The target is GrlR, a negative regulator of type III secretion (T3SS), from Acidobacteriota.

Target sequence: MDGLWTTEFGSSTGIFGGGVAVFRDGKILGGDATYYYIGEYTLTGNAFKATLRISPFIEGAESVFKTVGRDLTLDLEGSLTSKDQAIAQGHPRGTPGLNFGAKLTRRA

Starting design, a 72-residue minibinder: SIRREIRRLMREVQEIIDELARQINASEAAFNAAGGSLPGKTKNAEEHFELLRSNGEFHRLYRALERLLAAA

Here is the predicted structure of the unmutated complex.
Amino acid sequence: MDGLWTTEFGSSTGIFGGGVAVFRDGKILGGDATYYYIGEYTLTGNAFKATLRISPFIEGAESVFKTVGRDLTLDLEGSLTSKDQAIAQGHPRGTPGLNFGAKLTRRA
Amino acid sequence: SIRREIRRLMREVQEIIDELARQINASEAAFNAAGGSLPGKTKNAEEHFELLRSNGEFHRLYRALERLLAAA
Repeated sequence: MDGLWTTEFGSSTGIFGGGVAVFRDGKILGGDATYYYIGEYTLTGNAFKATLRISPFIEGAESVFKTVGRDLTLDLEGSLTSKDQAIAQGHPRGTPGLNFGAKLTRRA
Repeated sequence: SIRREIRRLMREVQEIIDELARQINASEAAFNAAGGSLPGKTKNAEEHFELLRSNGEFHRLYRALERLLAAA
């Protein structure tokens, strides 16, 4: 799964956004215009699981979940759909009823 | 009037958003129920993502109509 990936993502709140992430050696580092991401993943065949902490770096930044000013942890599961494509679904911890989906494309 | 038509469009968009919310909830339930089938979970995740994309598009449209109404 190593590489630089772009992501398109959304939540049940109606916010839809995009970002970038580097996957390497079981670690994820990335960000978008207002949040940065730090996490870990495991890959078994084409299936992956990940835990991703997202944190704001812009004052007043609203997350894809409509939260402001606090870190969130996402639990994700997904699969590689081709060499350069992946799909994921998951949930932020502590926010019942919210869900999250992402589509990822390897660019490098 | 322009305001009346904008409000009508906002109601139509809201109905679509409400239906998408129901479909998103159903899609999450289907994903969780798929259990150990990776192809089934993958297909459900792809459908879920497309619903979230559509939901985002209609939420953006709703907000644009709100701005137009405020300016009218």

Every structure and binding outcome here is a computational prediction, and none has been measured.

## Trial 1: N32H

N32 sits on the binder's first helix and makes no lasting contact with the target. The predicted call on N32H is that it sharply reduces binding.

The variant has no reliable bound structure to inspect. The bulkier ring may crowd its surroundings, but the contacts offer no explanation.

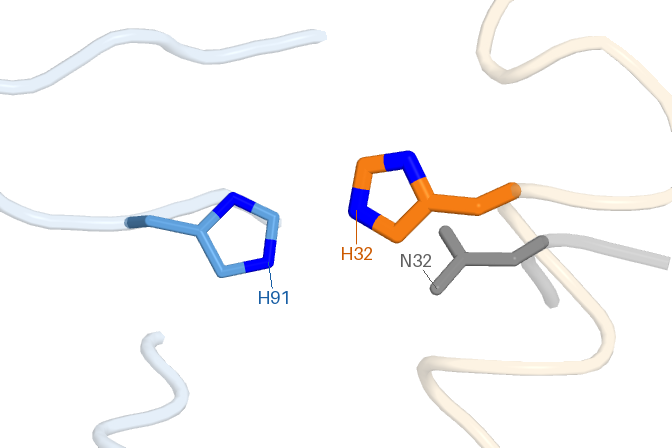
N32H near target H91, with the old side chain in gray, the new one in orange and target residues in blue. Dashes in these pictures mark polar contacts in a single prediction; the text follows the consensus of the predictions, so the two can differ.

## Trial 2: L52F

L52, on the binder's second helix, rests against target G10, S11, F100 and G101. Versus the incumbent, still the starting design, the L52F variant is predicted to be a far weaker binder.

No convincing complex emerges. Glycines have no side chain, so leucine can lie close to the target's strands here, and a larger, rigid ring probably cannot fit the same space.

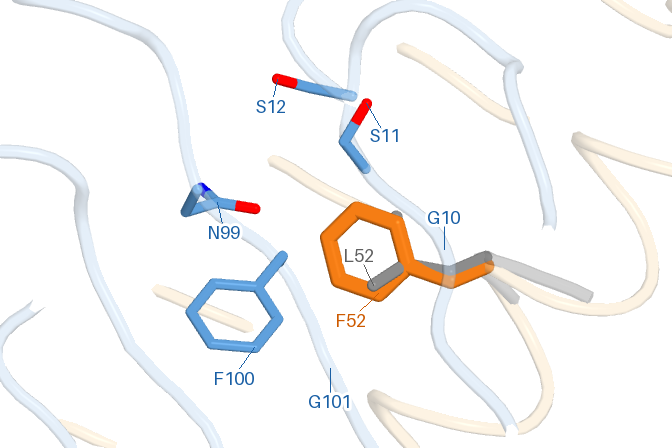
L52F with target G10, S11, S12, N99, F100 and G101.

## Trial 3: N25L/E28N/L38Q/R60F

On the first helix, N25 grazes target N99, while E28 hydrogen bonds to target H91 and N99. On the second, L38 lies against target N46, A47 and S79, and R60 brushes target F16. With all four mutations, the target is expected to find the binder a looser partner.

N28 hydrogen bonds to target Q89 and N99, and L25 still only grazes N99, but Q38 and F60 do not engage the target. Binder E50 gains a salt bridge to target K103, while binder H48 loses its hydrogen bond to N99. Losing the L38 packing is a plausible cost, though this trial cannot isolate it.

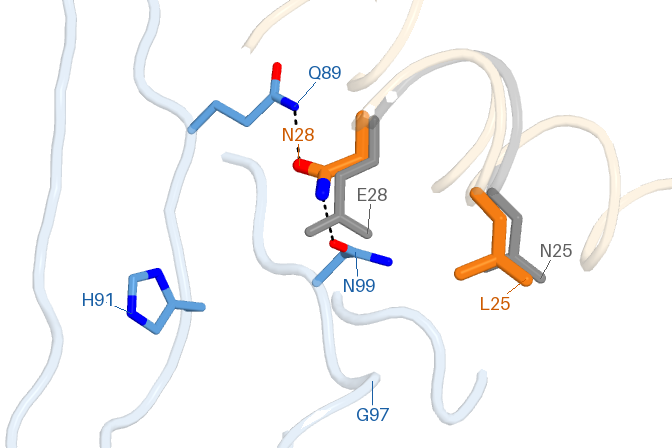
E28N and N25L with target Q89, H91, G97 and N99.

## Trial 4: R63Q

R63, late in the second helix, has no persistent contact with the target. Bearing R63Q, the binder is predicted to bind less strongly.

Q63 makes no contact either, but the interface shifts elsewhere. Binder E28 and H48 lose their hydrogen bonds to target H91 and N99, respectively, while binder I24 reaches N99 and binder N55 bonds to the backbone of target S12. Any effect seems indirect.

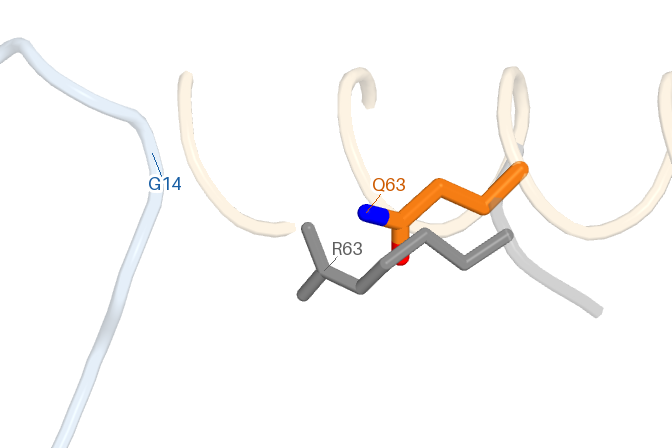
R63Q near target G14.

## Trial 5: K41L/E46D/R53E/N55D

All four positions are on the second helix. K41 and R53 form salt bridges with target E77 and E8, respectively, and R53 also lies against target F16 and near the like-charged K103. E46 leans on target I87, and N55 skims target S11, S12 and G14. The computed call on this set is a large loss of binding.

The model finds no dependable way to dock it. Both salt bridge partners are removed, and E53 would put an acid beside target E8. That is a likely liability, although the mutations cannot be judged separately.

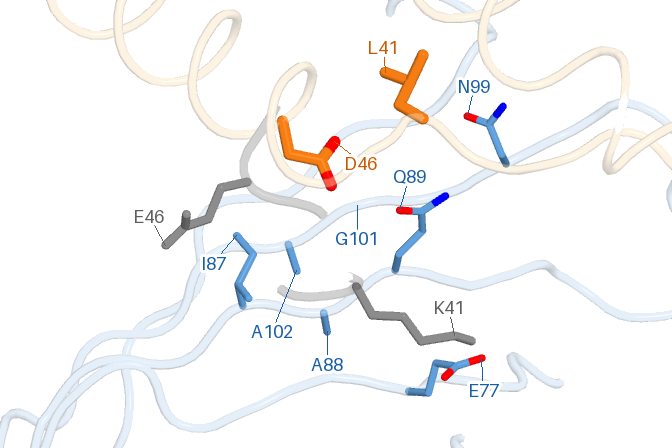
E46D and K41L, overlaid on the incumbent's pose, with target E77, I87, Q89 and nearby residues.

## Trial 6: L38Y

Binder L38 covers the small patch formed by target N46, A47 and S79. Against the incumbent, the L38Y variant is probably much the weaker binder.

Its placement on the target is uncertain. Tyrosine is longer than leucine, with a flat ring and a polar tip, and the patch may not accommodate that shape.

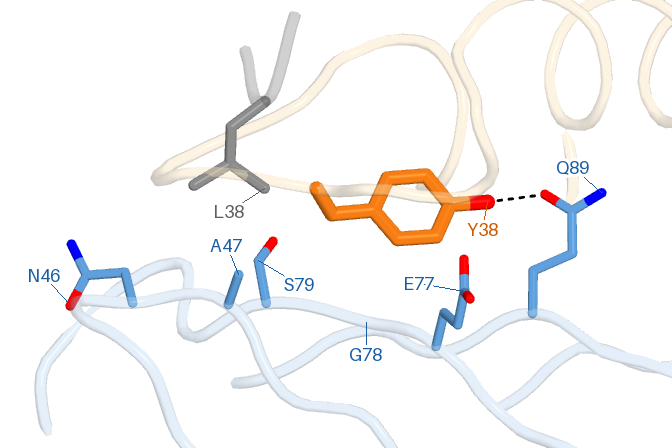
L38Y with target N46, A47, E77, G78, S79 and Q89.

## Trial 7: S54E

S54, on the second helix, does not engage the target. If S54E is built in, the target should find the binder a tighter partner, according to the prediction. The variant becomes the incumbent.

E54 stays clear of the target too. Binder I24 gains contact with target N99 and binder H48 loses its hydrogen bond there, but both shifts also accompanied R63Q, so they do not explain the gain. Glutamate favors helices more than serine does and may steady the binder's fold.

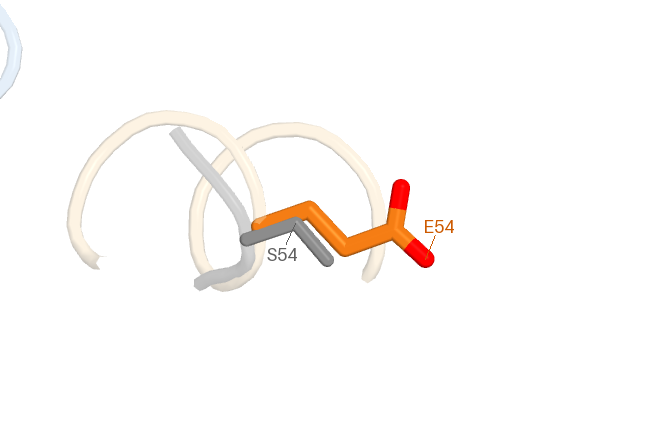
S54E, with no target residue close enough to be drawn.

## Trial 8: F31R/L38Q/N44Y/H48G

In the new incumbent, F31 on the first helix lies across target E77 and Q89, and L38 meets target N46 and A47. N44 brushes target Q89, and H48 presses against it. Carrying these four mutations, the binder holds the target less strongly in the prediction.

R31 keeps the Q89 contact and forms a salt bridge with E77, and binder E50 pairs with target K103. However, Q38 only skims the surface, Y44 and G48 contribute no contact, and binder E28 and L52 lose some of theirs. The new charge pairs apparently fail to repay the lost packing, and glycine may also loosen the helix.

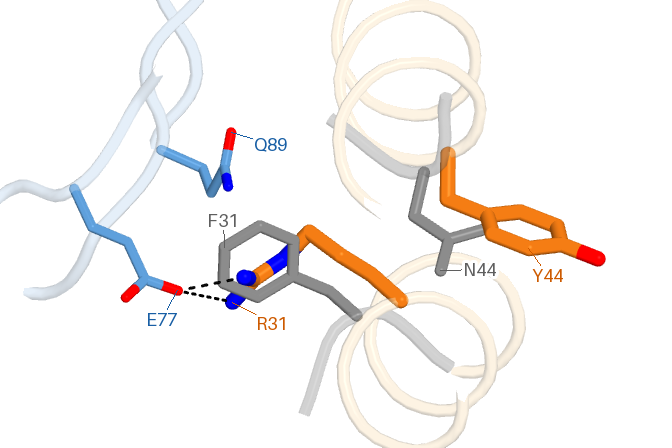
F31R and N44Y with target E77 and Q89.

## Trial 9: E28Y/T42L/L52N/R53H

Binder E28 now touches only target N99, and T42 hydrogen bonds to target S79. L52 occupies the glycine-rich patch, and R53 pairs with target E8 beside F16. The predicted call on this combination is a steep drop in binding.

New contacts are plentiful. Y28 spreads over target Q89, G90, H91 and N99, and N52 hydrogen bonds to the backbone of target S11 and S12. But N52 no longer reaches F100 or G101, H53 loses the salt bridge, L42 trades the S79 bond for contact with target T81, and binder L38 leaves N46 and A47. The added hydrogen bonds probably cannot replace those anchors.

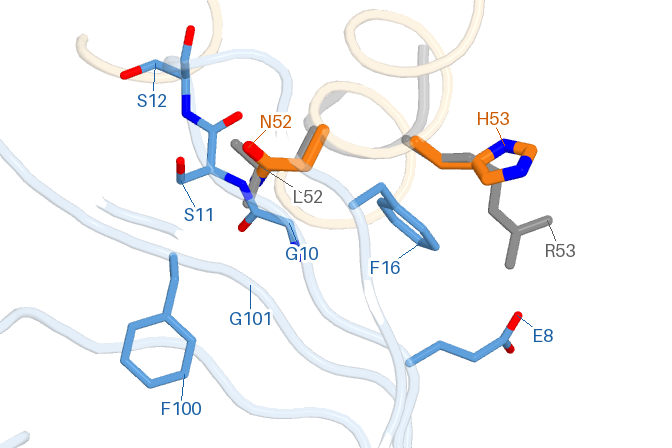
L52N and R53H with target E8, G10, S11, S12, F16, F100 and G101.

## Trial 10: I24L/E28L/L38Y/E50T

Binder I24 and E28 both rest on target N99, L38 sits against target N46 and A47, and E50 grazes target K103. Next to the incumbent, this variant is computed to be a far weaker binder.

No trustworthy bound arrangement appears. L38Y had the same effect alone and could be enough to account for this, so we learn little about the other three mutations.

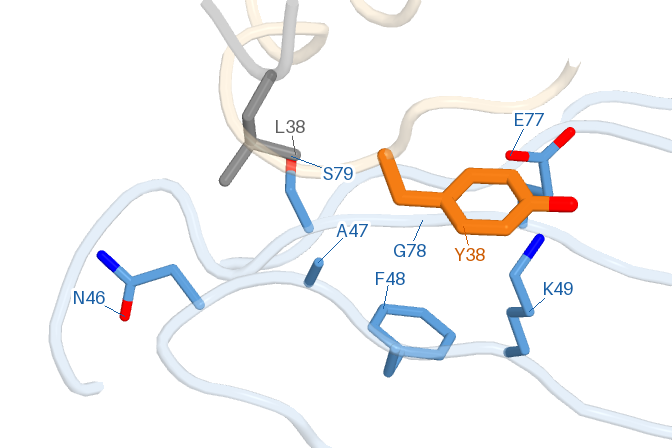
L38Y, overlaid on the incumbent's pose, with target N46, A47, S79 and neighboring residues.

## Trial 11: E28D

Binder E28 lies against target N99 without a hydrogen bond. With E28D, the target is predicted to gain a tighter partner, and the mutation joins S54E in the incumbent.

D28 keeps the N99 contact and adds hydrogen bonds to target Q89 and H91. Aspartate carries the same charge on a side chain one carbon shorter, which likely positions its carboxylate better between these polar residues. N28 also reached Q89 in trial 3, but the accompanying mutations prevent a fair comparison.

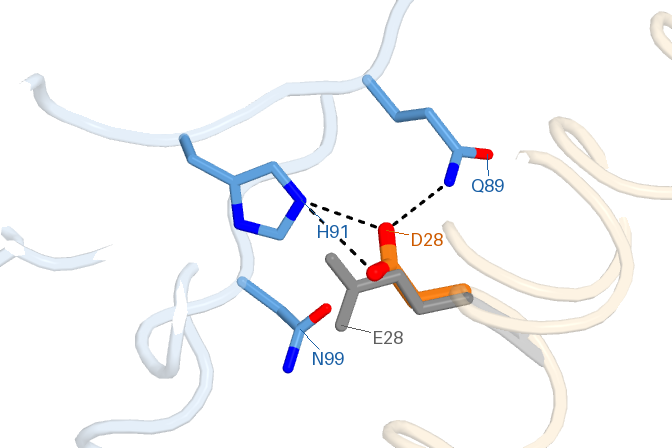
E28D with target Q89, H91 and N99.

## Trial 12: F31Y/K41Y/L52V/N55D

Binder F31 covers target E77 and Q89, and K41 forms a salt bridge with E77. L52 sits over target G10, S11, F100 and G101, while N55 lightly touches the stretch around target S12. With these mutations, the binder is expected to bind far less strongly.

The complex cannot be modelled with confidence. Valine is shorter than leucine and less suited to a helix, and tyrosine cannot replace lysine's charge. Either could matter, as could the other two mutations.

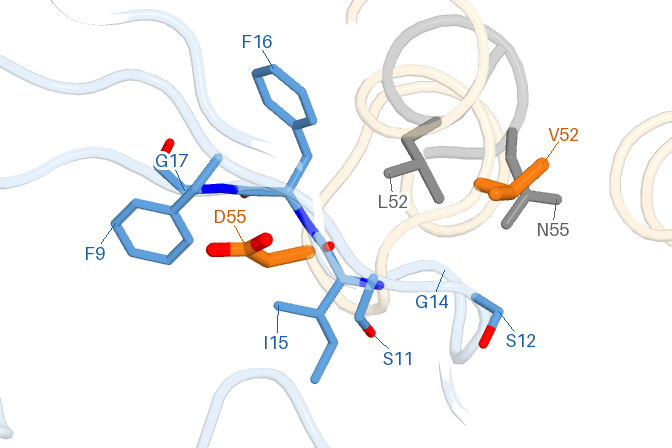
L52V and N55D, overlaid on the incumbent's pose, with target F9, S11, S12 and G14 through G17.

## Trial 13: A21G/S27T/N44A/E57R

A21 and S27 on the first helix and E57 on the second have no regular contact with the target, and N44 only brushes target Q89. The predicted call is that this set enhances binding, so all four mutations are carried forward.

The contacts do not explain why: A44 still just brushes Q89, and the other three remain out of contact. The benefit may come from within the binder, perhaps from alanine's preference for helices, but no single mutation can take the credit.

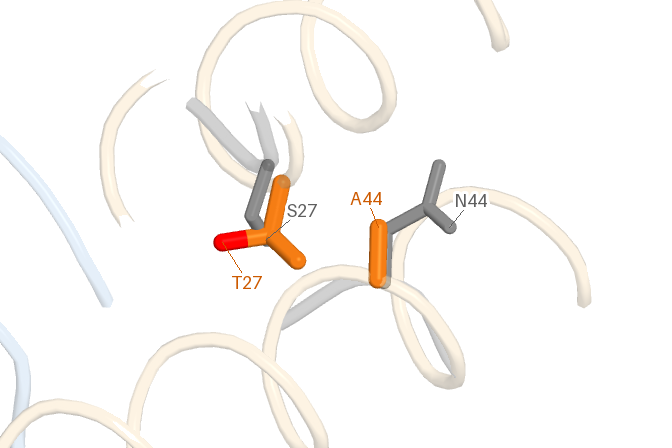
N44A and S27T, with no target residue near enough to be drawn.

## Trial 14: L38F

In this incumbent, binder L38 contacts target N46, A47 and S79. By comparison, the L38F variant is probably the weaker binder.

F38 keeps A47 and S79, gives up N46, and extends to target E77 and G78. Touching more residues does not ensure a better fit. Together with L38Y, this suggests that the patch suits leucine's size and shape better than an aromatic ring.

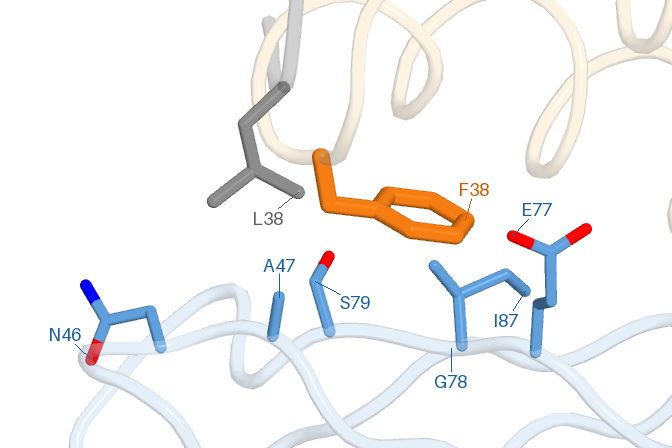
L38F with target N46, A47, E77, G78, S79 and I87.

## Trial 15: A44P

A44, in the early part of the second helix, makes only glancing contact with target Q89. If A44P is introduced, the target is expected to find the binder a much looser partner.

P44 still grazes Q89, but binder L38 loses its entire patch. Binder S37, T42 and H48 pick up contacts with target G78, T81 and N99, respectively. Proline restricts the backbone and cannot donate a helical hydrogen bond, so it probably reshapes the segment that positions L38.

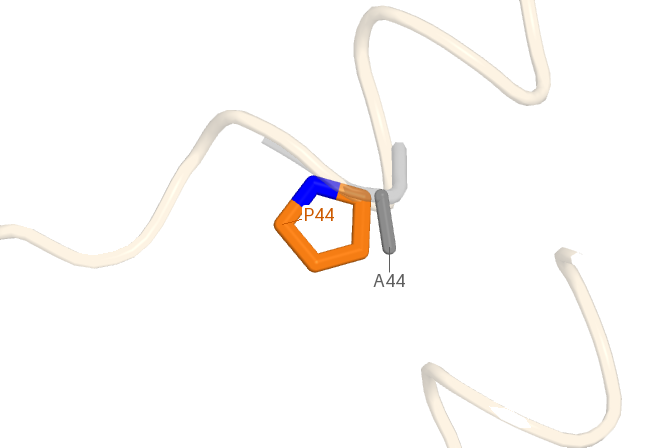
A44P, with no target residue within drawing range.

## Trial 16: L52P

Binder L52 still nestles against target G10, S11, F100 and G101. Bearing L52P, the binder is predicted to grip the target far less strongly.

No credible docked structure results. Proline removes leucine's reach and likely kinks the helix that also presents binder F49 and R53.

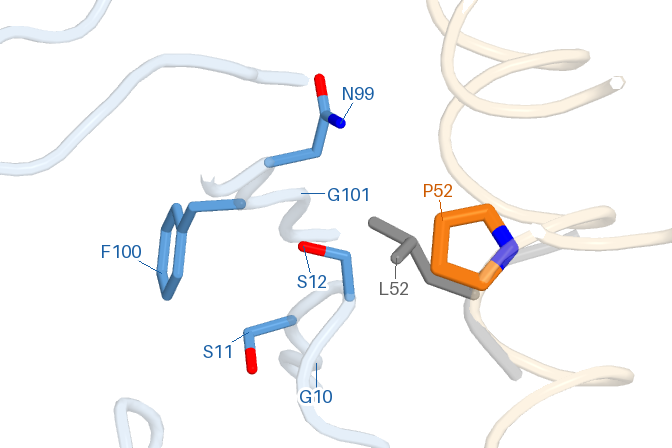
L52P, overlaid on the incumbent's pose, with target G10, S11, S12, N99, F100 and G101.

## What the target wants

The best design is the incumbent from trial 13, carrying A21G/S27T/E28D/N44A/S54E/E57R. It has a confidently modelled interface and is predicted to bind far better than the start.

Final design: SIRREIRRLMREVQEIIDELGRQINATDAAFNAAGGSLPGKTKAAEEHFELLRENGRFHRLYRALERLLAAA

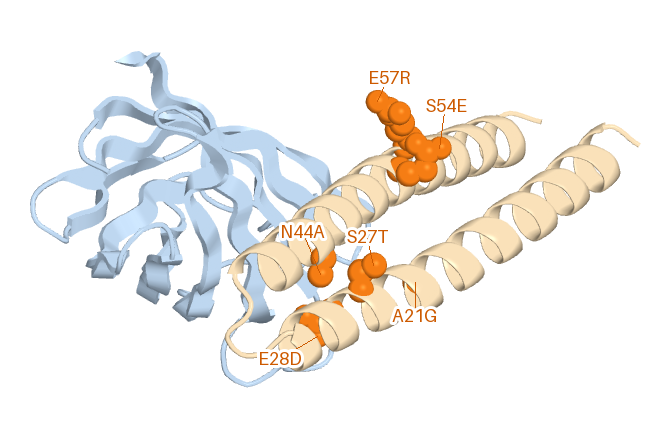
The final complex, with the target in pale blue, the binder in pale orange and side chains that differ from the start as orange spheres.

The predictions favor close-fitting hydrophobic side chains against the target's strands. Binder L52 suits the G10, S11, F100 and G101 patch, and binder L38 suits N46, A47 and S79. Every variant that replaced either leucine fared worse. Binder F49 spans target E8, F16, I87 and G101 through K103, and binder A45 and E46 flank target I87, though F49 and A45 were never varied. Binder F31 covers target E77 and Q89, with H48 also against Q89.

Around this core, the models favor well-placed polar groups, most clearly a short acid at binder position 28 for target Q89 and H91. Binder R53 pairs with target E8, T42 bonds to target S79, and N25 and H59 bond to target N99 and the T13 backbone, although none of these was tested alone. Positions with little or no contact matter too: glutamate is favored at 54, while N32H and R63Q both lower predicted binding.

The predictions argue against aromatic rings at binder positions 38 and 52, proline at 44 or 52, and giving up snug packing in exchange for extra hydrogen bonds or salt bridges.